Mutations in a minibinder against a NEW3 domain-containing protein

The target is a NEW3 domain-containing protein from Alcanivorax.

Target sequence: MAKSGSEVRKLFVTLSQTGTPLPGNEAPVSEGLSLAVRFLVNDRPINPVSLTQGQDFTAQVTVTNTGSRLLEDVALTQILPSGWQLTSSRLDGSASNNEKVTYQDLRDDRVMHYFDLKPGSNNALTLSVDLNASFAGRFYLPAWTVEAMYDGRRQARSKGQWVEVKK

Starting binder: GREEYERIAADYRERLEALIRRYGTPPSLAEVMLGLVPMQAEKAYREGLSLREAAERVGAFLRLMRRIMRRMAAQ

Predicted structure:
Amino acid sequence: MAKSGSEVRKLFVTLSQTGTPLPGNEAPVSEGLSLAVRFLVNDRPINPVSLTQGQDFTAQVTVTNTGSRLLEDVALTQILPSGWQLTSSRLDGSASNNEKVTYQDLRDDRVMHYFDLKPGSNNALTLSVDLNASFAGRFYLPAWTVEAMYDGRRQARSKGQWVEVKK
Amino acid sequence: GREEYERIAADYRERLEALIRRYGTPPSLAEVMLGLVPMQAEKAYREGLSLREAAERVGAFLRLMRRIMRRMAAQ
């Protein structure tokens, strides 16, 4: 066994274990629900990987029931990276097509929306969260998730990513 | 009547409060979660579900909230 192979072998014994994925390694999921995330400045799509400090922008989330049956009691959860501040949130689009929509007005970095969701793109629910890139630094934006209460297989998850707020 | 459904909601609200304390869920989110418990029981009452089915529904809600709280605490 080569000298370099010997030292790497000790590390590889540790690395051969299946462990919890690190931030940024979460895979997107879409089973019976779909989750589309867009970031907007002046209604135009932008990439939030790098933002200038002080930039106002919007995270727009669209949730669609891709199955054939009403999903009652669906929860969308969002965790914001520490460098972003929430300034407001609003529900857009086909709210009148869904039997129940619950908002929360949060002052922290954890947001939950709870709603019923009829099947089909005509009934997709769009939620907008207005944000400011307030604190310079590099932060992790975790995956956002949507999941149904009665059928845990009905879920969707965005891909997490690192983001930066530059001075 | 409705009183029995309200008792189910009260019991599960107490359980949710214990989970909120356990996971340190932020107060504003906790307030929303707690407010949804009676809504689940009221929905079961209006839909004519049996008391057993109502308890199962509110229990499923608690399991979902616990899953969310655990995930948020891990982040």
């Amino acid at each position: 066994m080569a000298k370099s192979g010997s030292e790497v072998r000790k590390l590889f014994v540790t690395l051969s274990q299946t462990g919890t994925p690190l931030p940024g390694n979460e895979a997107p999921v879409s089973e019976g629900l779909s989750l589309a995330v867009r970031f907007l400045v002046n209604d135009r799509p932008i990439n939030p990987v790098s933002l200038t400090q002080g930039q106002d922008f919007t995270a727009q989330v669209t949730v669609t029931n891709t199955g054939s049956r009403l999903l009652e009691d669906v929860a969308l959860t969002q965790i914001l990276p520490s460098g972003w501040q929430l300034t407001s949130s609003r529900l857009d689009g086909s709210a009148s097509n869904n039997e129940k929509v619950t908002y929360q007005d949060l002052r922290d970095d954890r947001v939950m929306h709870y709603f019923d969701l009829k099947p089909g793109s005509n009934n997709a629910l769009t939620l907008s969260v207005d944000l400011n890139a307030s604190f310079a630094g590099r932060f992790y934006l975790p995956a956002w998730t949507v999941e149904a209460m009665y059928d845990g297989r009905r879920q969707a998850r965005s891909k997490g990513q690192w983001v930066e707020v530059k001075k | 009547g409705r009183e029995e459904y309200e008792r189910i909601a009260a019991d599960y609200r107490e359980r949710l409060e214990a989970l909120i304390r356990r996971y340190g869920t932020p107060p504003s989110l906790a307030e929303v979660m707690l407010g949804l418990v009676p809504m689940q029981a009221e929905k079961a009452y209006r839909e004519g579900l049996s008391l057993r089915e109502a308890a199962e529904r509110v229990g499923a809600f608690l399991r979902l909230m616990r899953r969310i709280m655990r995930r948020m605490a891990a982040q």

All structures and effects here are computed predictions, and none has been confirmed by experiment.

Design 1. The starting binder, the first reference, takes V to M at position 32 and L to M at position 36. The modelled interaction gets much weaker, and the complex has no reliable arrangement. In the reference, both sit in helix 2, where V32 grazes target Q104 and M112 and L36 rests on target Y114. Longer, more flexible methionines may fit this surface poorly, though either could be responsible. Neither is kept.

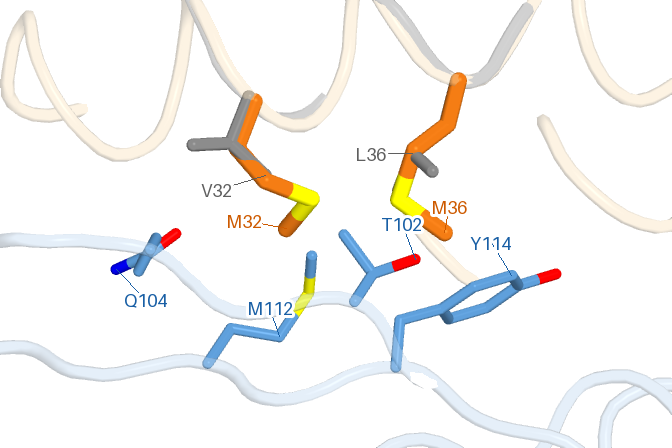
V to M at 32 and L to M at 36, overlaid on the reference pose near target Q104, M112 and Y114, with old side chains gray, new ones orange and target residues blue. Each close-up shows one of several predicted models, with close polar atoms joined by dashes; the text counts only contacts that most of the models share.

Design 2. The mutations are L to M at position 29, A to I at 60 and M to E at 65. The modelled interaction weakens sharply, leaving the binder's placement uncertain. Binder L29 and M65 originally lie against target M112, and A60 against target M149. Burying a glutamate in this nonpolar patch is a plausible cost, but it is not tested alone. The reference stays.

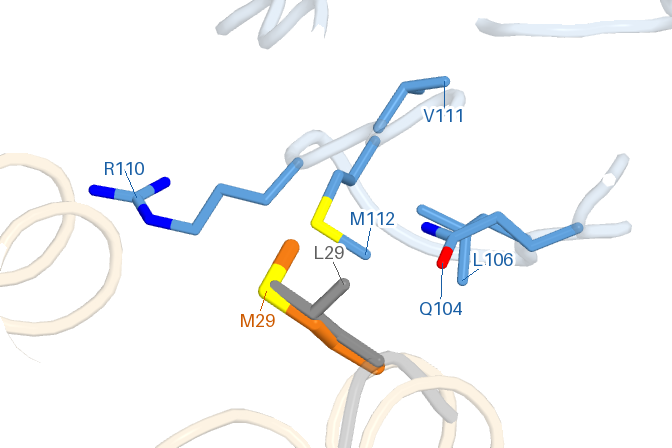
L to M at 29, overlaid on the reference pose near target Q104, R110 and M112.

Design 3. This design combines L to W at position 29, L to I at 36 and M to A at 72. Again the modelled interaction is far weaker, with no dependable pose, and the mutations are dropped. The reference leucines cover target M112 and Y114, while binder M72 touches target T77, I79 and R110. Tryptophan could crowd its site, isoleucine branches closer to the backbone, and alanine is probably too short to replace methionine.

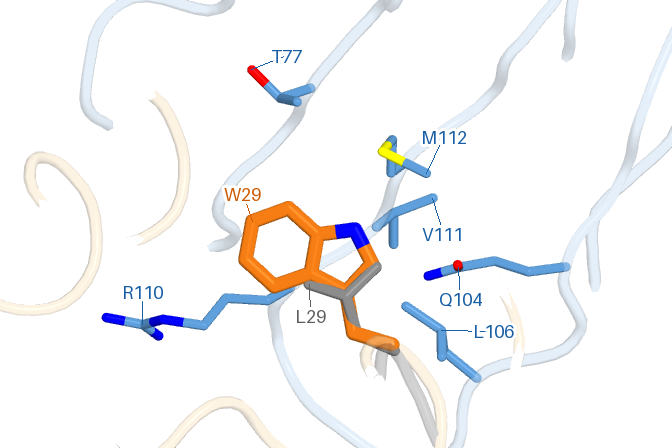
L to W at 29, overlaid on the reference pose near target L106, R110 and M112.

Design 4. A single mutation, E to R at position 47, makes the modelled interaction stronger. In helix 2, binder E47 sits close to target E72, a like charge, whereas R47 forms a salt bridge with it. Turning repulsion into attraction likely explains the gain. Binder R57 also picks up target D73 and M149, although binder P26 loses target R110. This becomes the reference.

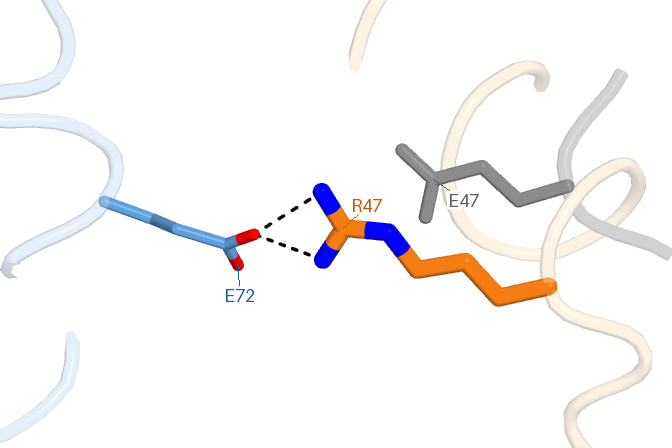
E to R at 47, beside target E72.

Design 5. With Q to M at position 75, the modelled interaction gets weaker. Both side chains at the binder's tail lie on target I79 and P142, so the more hydrophobic one finds no new partner. Binder R57 loses its contact with target M149, but the contacts offer no clear cause. Q75 stays.

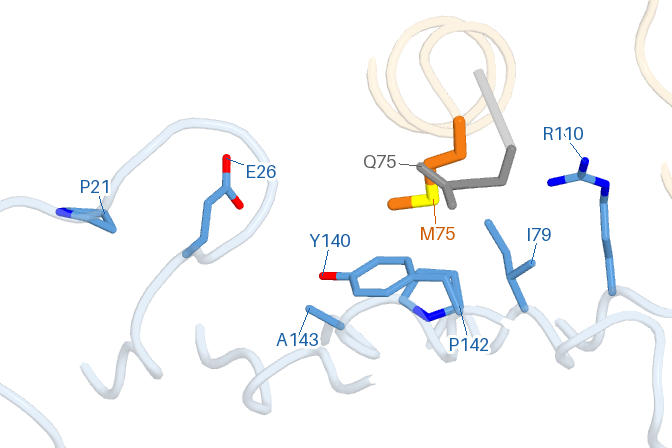
Q to M at 75, near target I79, R110 and P142.

Design 6. The mutations are M to Y at position 33, F to H at 61 and R to Q at 67. The modelled interaction becomes much weaker and yields no trustworthy pose. In the reference, binder M33 meets target M112, F61 lies against target Y114 and M149, and R67 pairs with target E147. A bulkier residue, a more polar ring and a lost charge could each contribute. None carries forward.

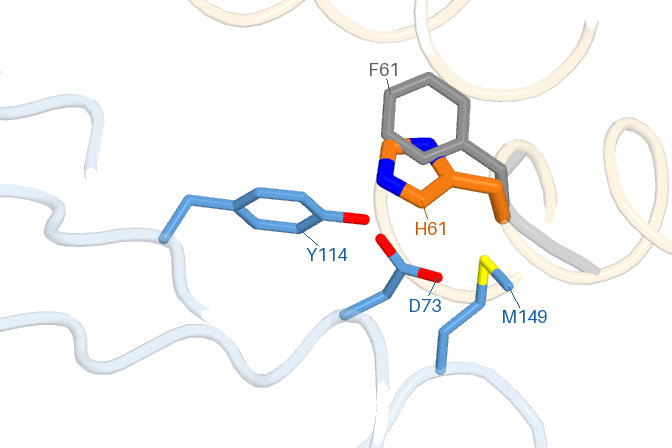
F to H at 61, overlaid on the reference pose near target D73, Y114 and M149.

Design 7. Changing L to V at position 29 weakens the modelled interaction. In the current reference, binder L29 reaches target Y103 and M112, while V29 only brushes target R110. Binder I68 also loses target T77. Valine seems too short to cover this patch, so leucine is retained.

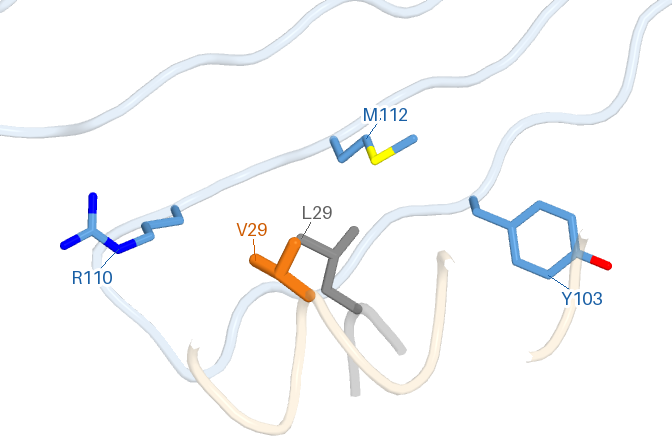
L to V at 29, near target Y103, R110 and M112.

Design 8. This design pairs S to R at position 28 with M to F at 72. The modelled interaction gets much stronger. Binder S28 touches target Y103 and hydrogen bonds to target D105, whereas R28 hydrogen bonds to the backbone of target Q104. In helix 3, F72 keeps methionine's contacts with target T77, I79 and R110, including the backbone hydrogen bond to R110, and adds target M112. Binder I68 also gains M112 as binder M33 loses it, and binder R71 gains a hydrogen bond to target T77. Either the new polar contact or fuller packing could help. Both mutations enter the reference.

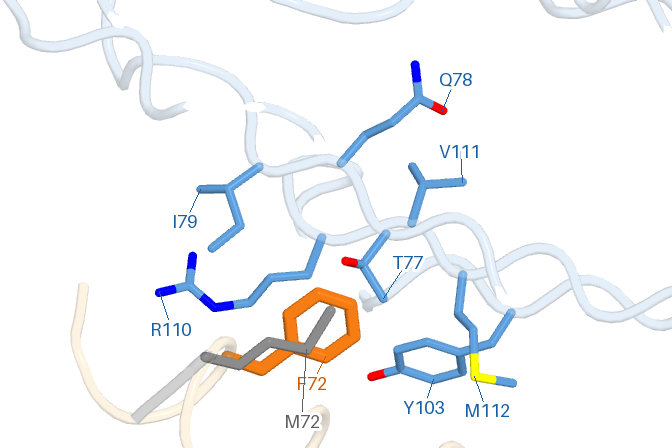
M to F at 72, among target T77, I79, R110 and M112.

Design 9. After A to D at position 60 and I to V at 68, the modelled interaction is much weaker. Binder A60 lightly touches target M149 and Y150, and D60 presses against M149. V68 keeps isoleucine's partners, target T77 and M112. The contacts alone do not explain so large a loss, though a carboxylate against methionine and a smaller side chain at 68 are both suspects. The reference is unchanged.

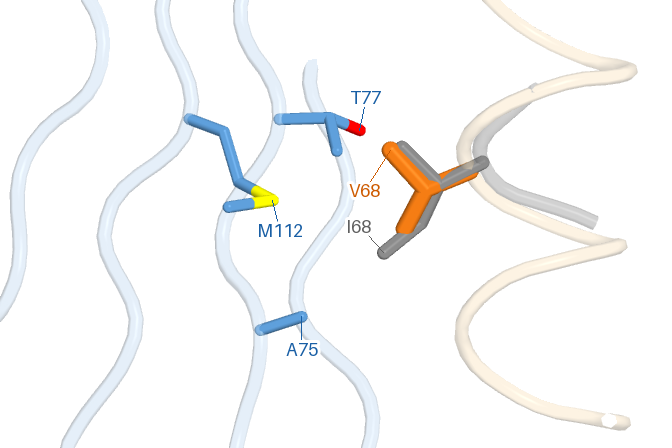
I to V at 68, near target A75, T77 and M112.

Design 10. A to Y at position 9 leaves the modelled interaction about the same. Neither residue, in helix 1, makes a lasting contact with the target, so the ring presumably has nothing to engage. The reference keeps A9.

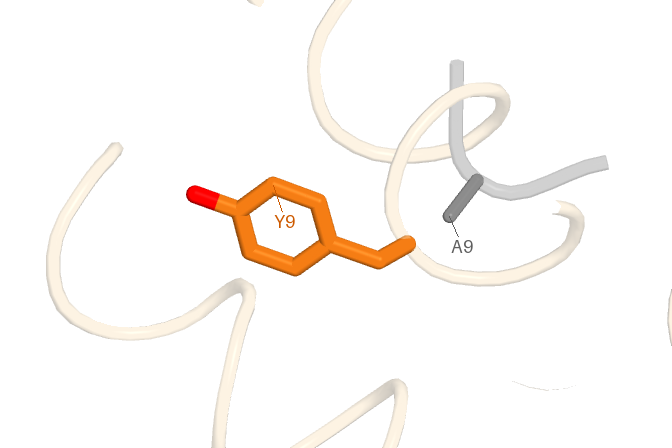
A to Y at 9, with no target residue close enough to draw.

Design 11. The mutations are L to F at position 29, M to E at 65 and R to E at 71. The modelled interaction weakens greatly, and no convincing pose emerges. In this reference, binder L29 meets target Y103 and M65 meets target Y114. Binder R71 hydrogen bonds to target T77, lies on T145 and forms a salt bridge with E147. Glutamate at 71 would likely repel E147, but its effect cannot be separated from the others. All are discarded.

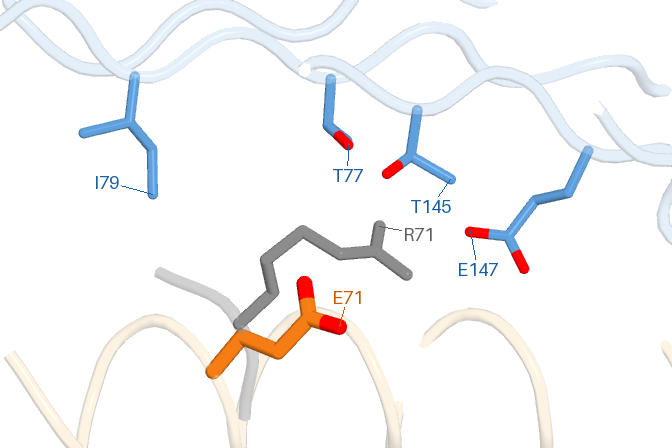
R to E at 71, overlaid on the reference pose near target T77, T145 and E147.

Design 12. Combining V to M at position 58, F to M at 72 and Q to R at 75 strengthens the modelled interaction. Binder position 58 has no consistent target contact before or after. M72 keeps target T77 and R110 but gives up I79, M112 and the backbone hydrogen bond. R75 retains glutamine's contact with target I79, loses P142 and forms a salt bridge with target D109, while lying against the like-charged R110. Binder P26, M33 and M39 gain target R110, M112 and Y114, respectively. No one mutation can be credited from this comparison, and the design becomes the reference.

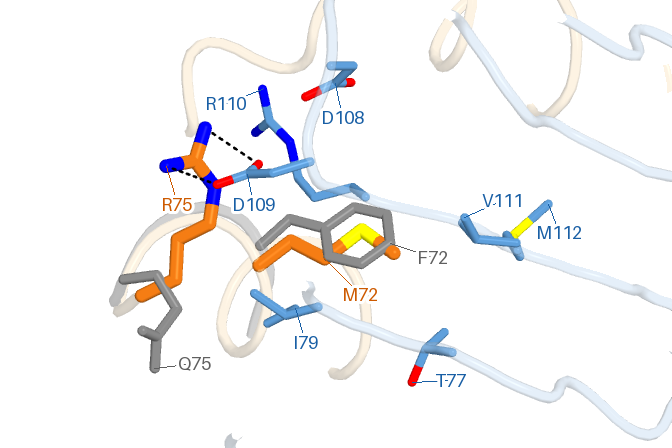
F to M at 72 and Q to R at 75, near target T77, I79, D109 and R110.

Design 13. With R to E at position 28 and Q to Y at 40, the modelled interaction gets far weaker and the docking is unreliable. In the current reference, binder R28 forms a salt bridge with target D105, near target R107, and Q40 hydrogen bonds to target D73 and Y114. Glutamate could repel D105, and tyrosine may be too large to reproduce the amide's bonds. Neither is adopted.

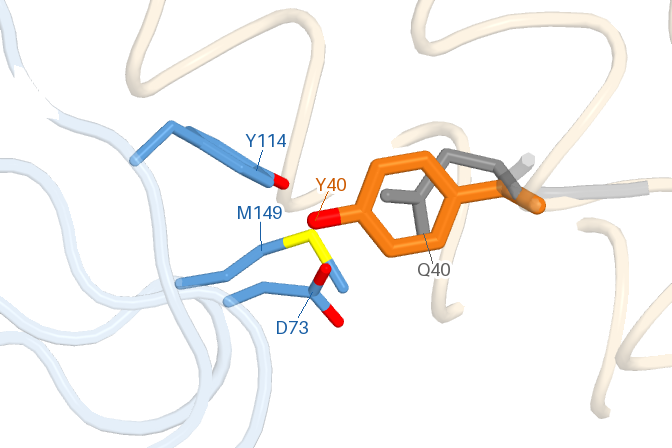
Q to Y at 40, overlaid on the reference pose near target D73, Y114 and M149.

Design 14. Two reversions, M to F at position 72 and R to Q at 75, leave the modelled interaction essentially unchanged. Binder F72 regains target I79, M112 and the backbone bond to R110, while Q75 loses the D109 salt bridge and touches only I79. Binder P26, M33 and A60 lose target R110, M112 and Y150, respectively. These changes may offset one another. This design differs from design 8 only by M58, hinting that M58 contributes to the gain in design 12, though no direct contact explains how. The reference stays.

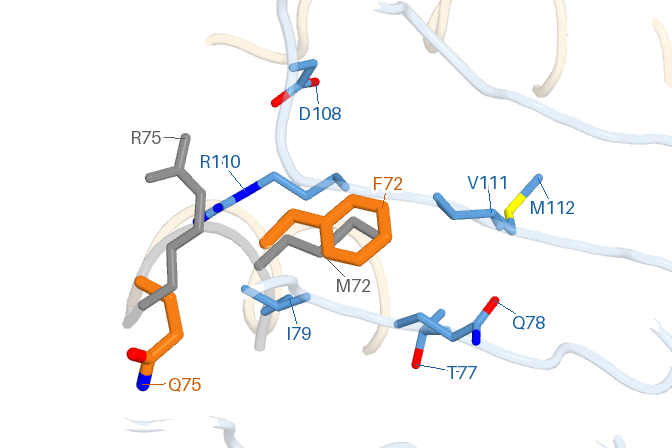
M to F at 72 and R to Q at 75, near target T77, I79, R110 and M112.

Design 15. The mutations are V to L at position 32, G to F at 35 and L to M at 36. A much weaker modelled interaction results, without a credible pose. In the reference, binder V32 sits against target L91 and Y103, L36 against target V101 and Y114, and G35 has no regular partner. Added bulk may hold helix 2 off the target. As in design 1, changes at 32 and 36 come together, so their effects remain entangled. None is kept.

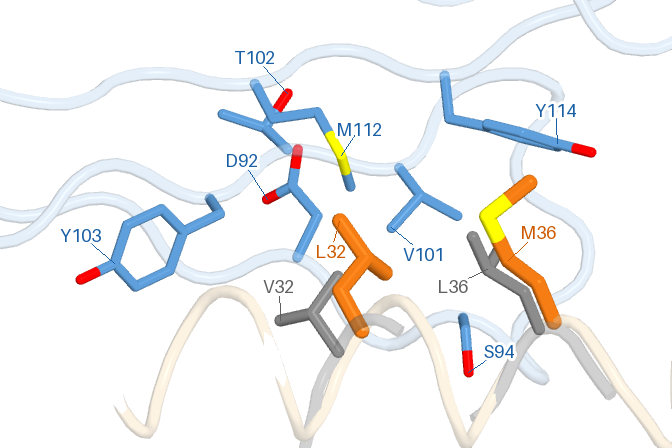
V to L at 32 and L to M at 36, overlaid on the reference pose near target V101, Y103 and Y114.

Design 16. F to P at position 61 and R to L at 71 make the modelled interaction much weaker, and the binder docks differently. Binder F61 lies on target Y114 and M149, but P61 finds no stable partner. L71 trades arginine's contacts with target T77, T145 and E147 for target V8. Proline may disrupt helix 3, and leucine cannot form the salt bridge. The reference stands.

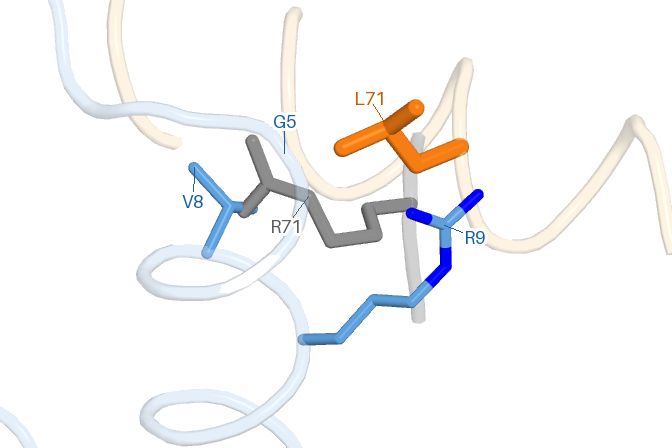
R to L at 71, with the old binder overlaid on the new pose near target G5, V8 and R9.

Design 12 is the best overall, with a confidently predicted interface and a much stronger modelled interaction than the start. It carries S to R at 28, E to R at 47, V to M at 58 and Q to R at 75.

Final binder: GREEYERIAADYRERLEALIRRYGTPPRLAEVMLGLVPMQAEKAYRRGLSLREAAERMGAFLRLMRRIMRRMAAR

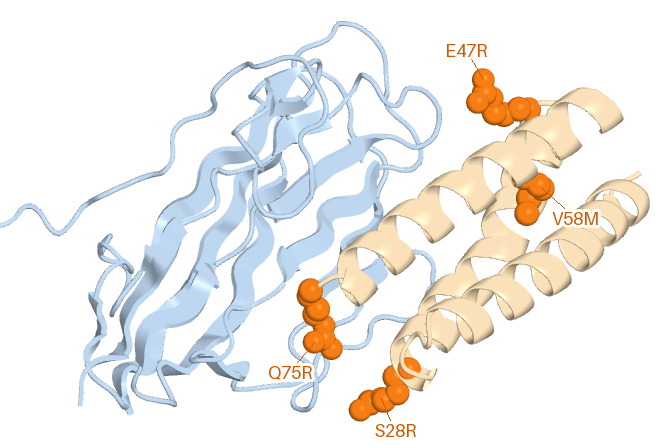
The final complex, with the target pale blue, the binder pale orange and side chains that differ from the start as orange spheres.

The predictions favor a binder whose helices 2 and 3 lay hydrophobic side chains over target Y103, M112, Y114 and M149. Binder L29, V32, M33, L36, F61, L64, M65 and I68 form this center, with direct evidence for leucine over valine at 29. Position 72 covers target T77 and R110 and accommodates methionine or phenylalanine in the combinations tried. Methionine at 58 may help indirectly.

Around that center, the predictions favor positive charges facing the target's acidic residues. The clearest case is binder R47 opposite target E72. Binder K43 and R57 engage the same acidic region, R28 meets target D105, and R67 and R71 meet target E147, while binder Q40 hydrogen bonds to target D73 and Y114. Binder R75 reaches target D109 but appears dispensable when 72 is phenylalanine.

The predictions argue against acidic residues facing those carboxylates or the nonpolar center, proline within helix 3, and resizing the closely packed side chains of helix 2. Most of these cautions come from combined mutations, so they are less certain for any single position.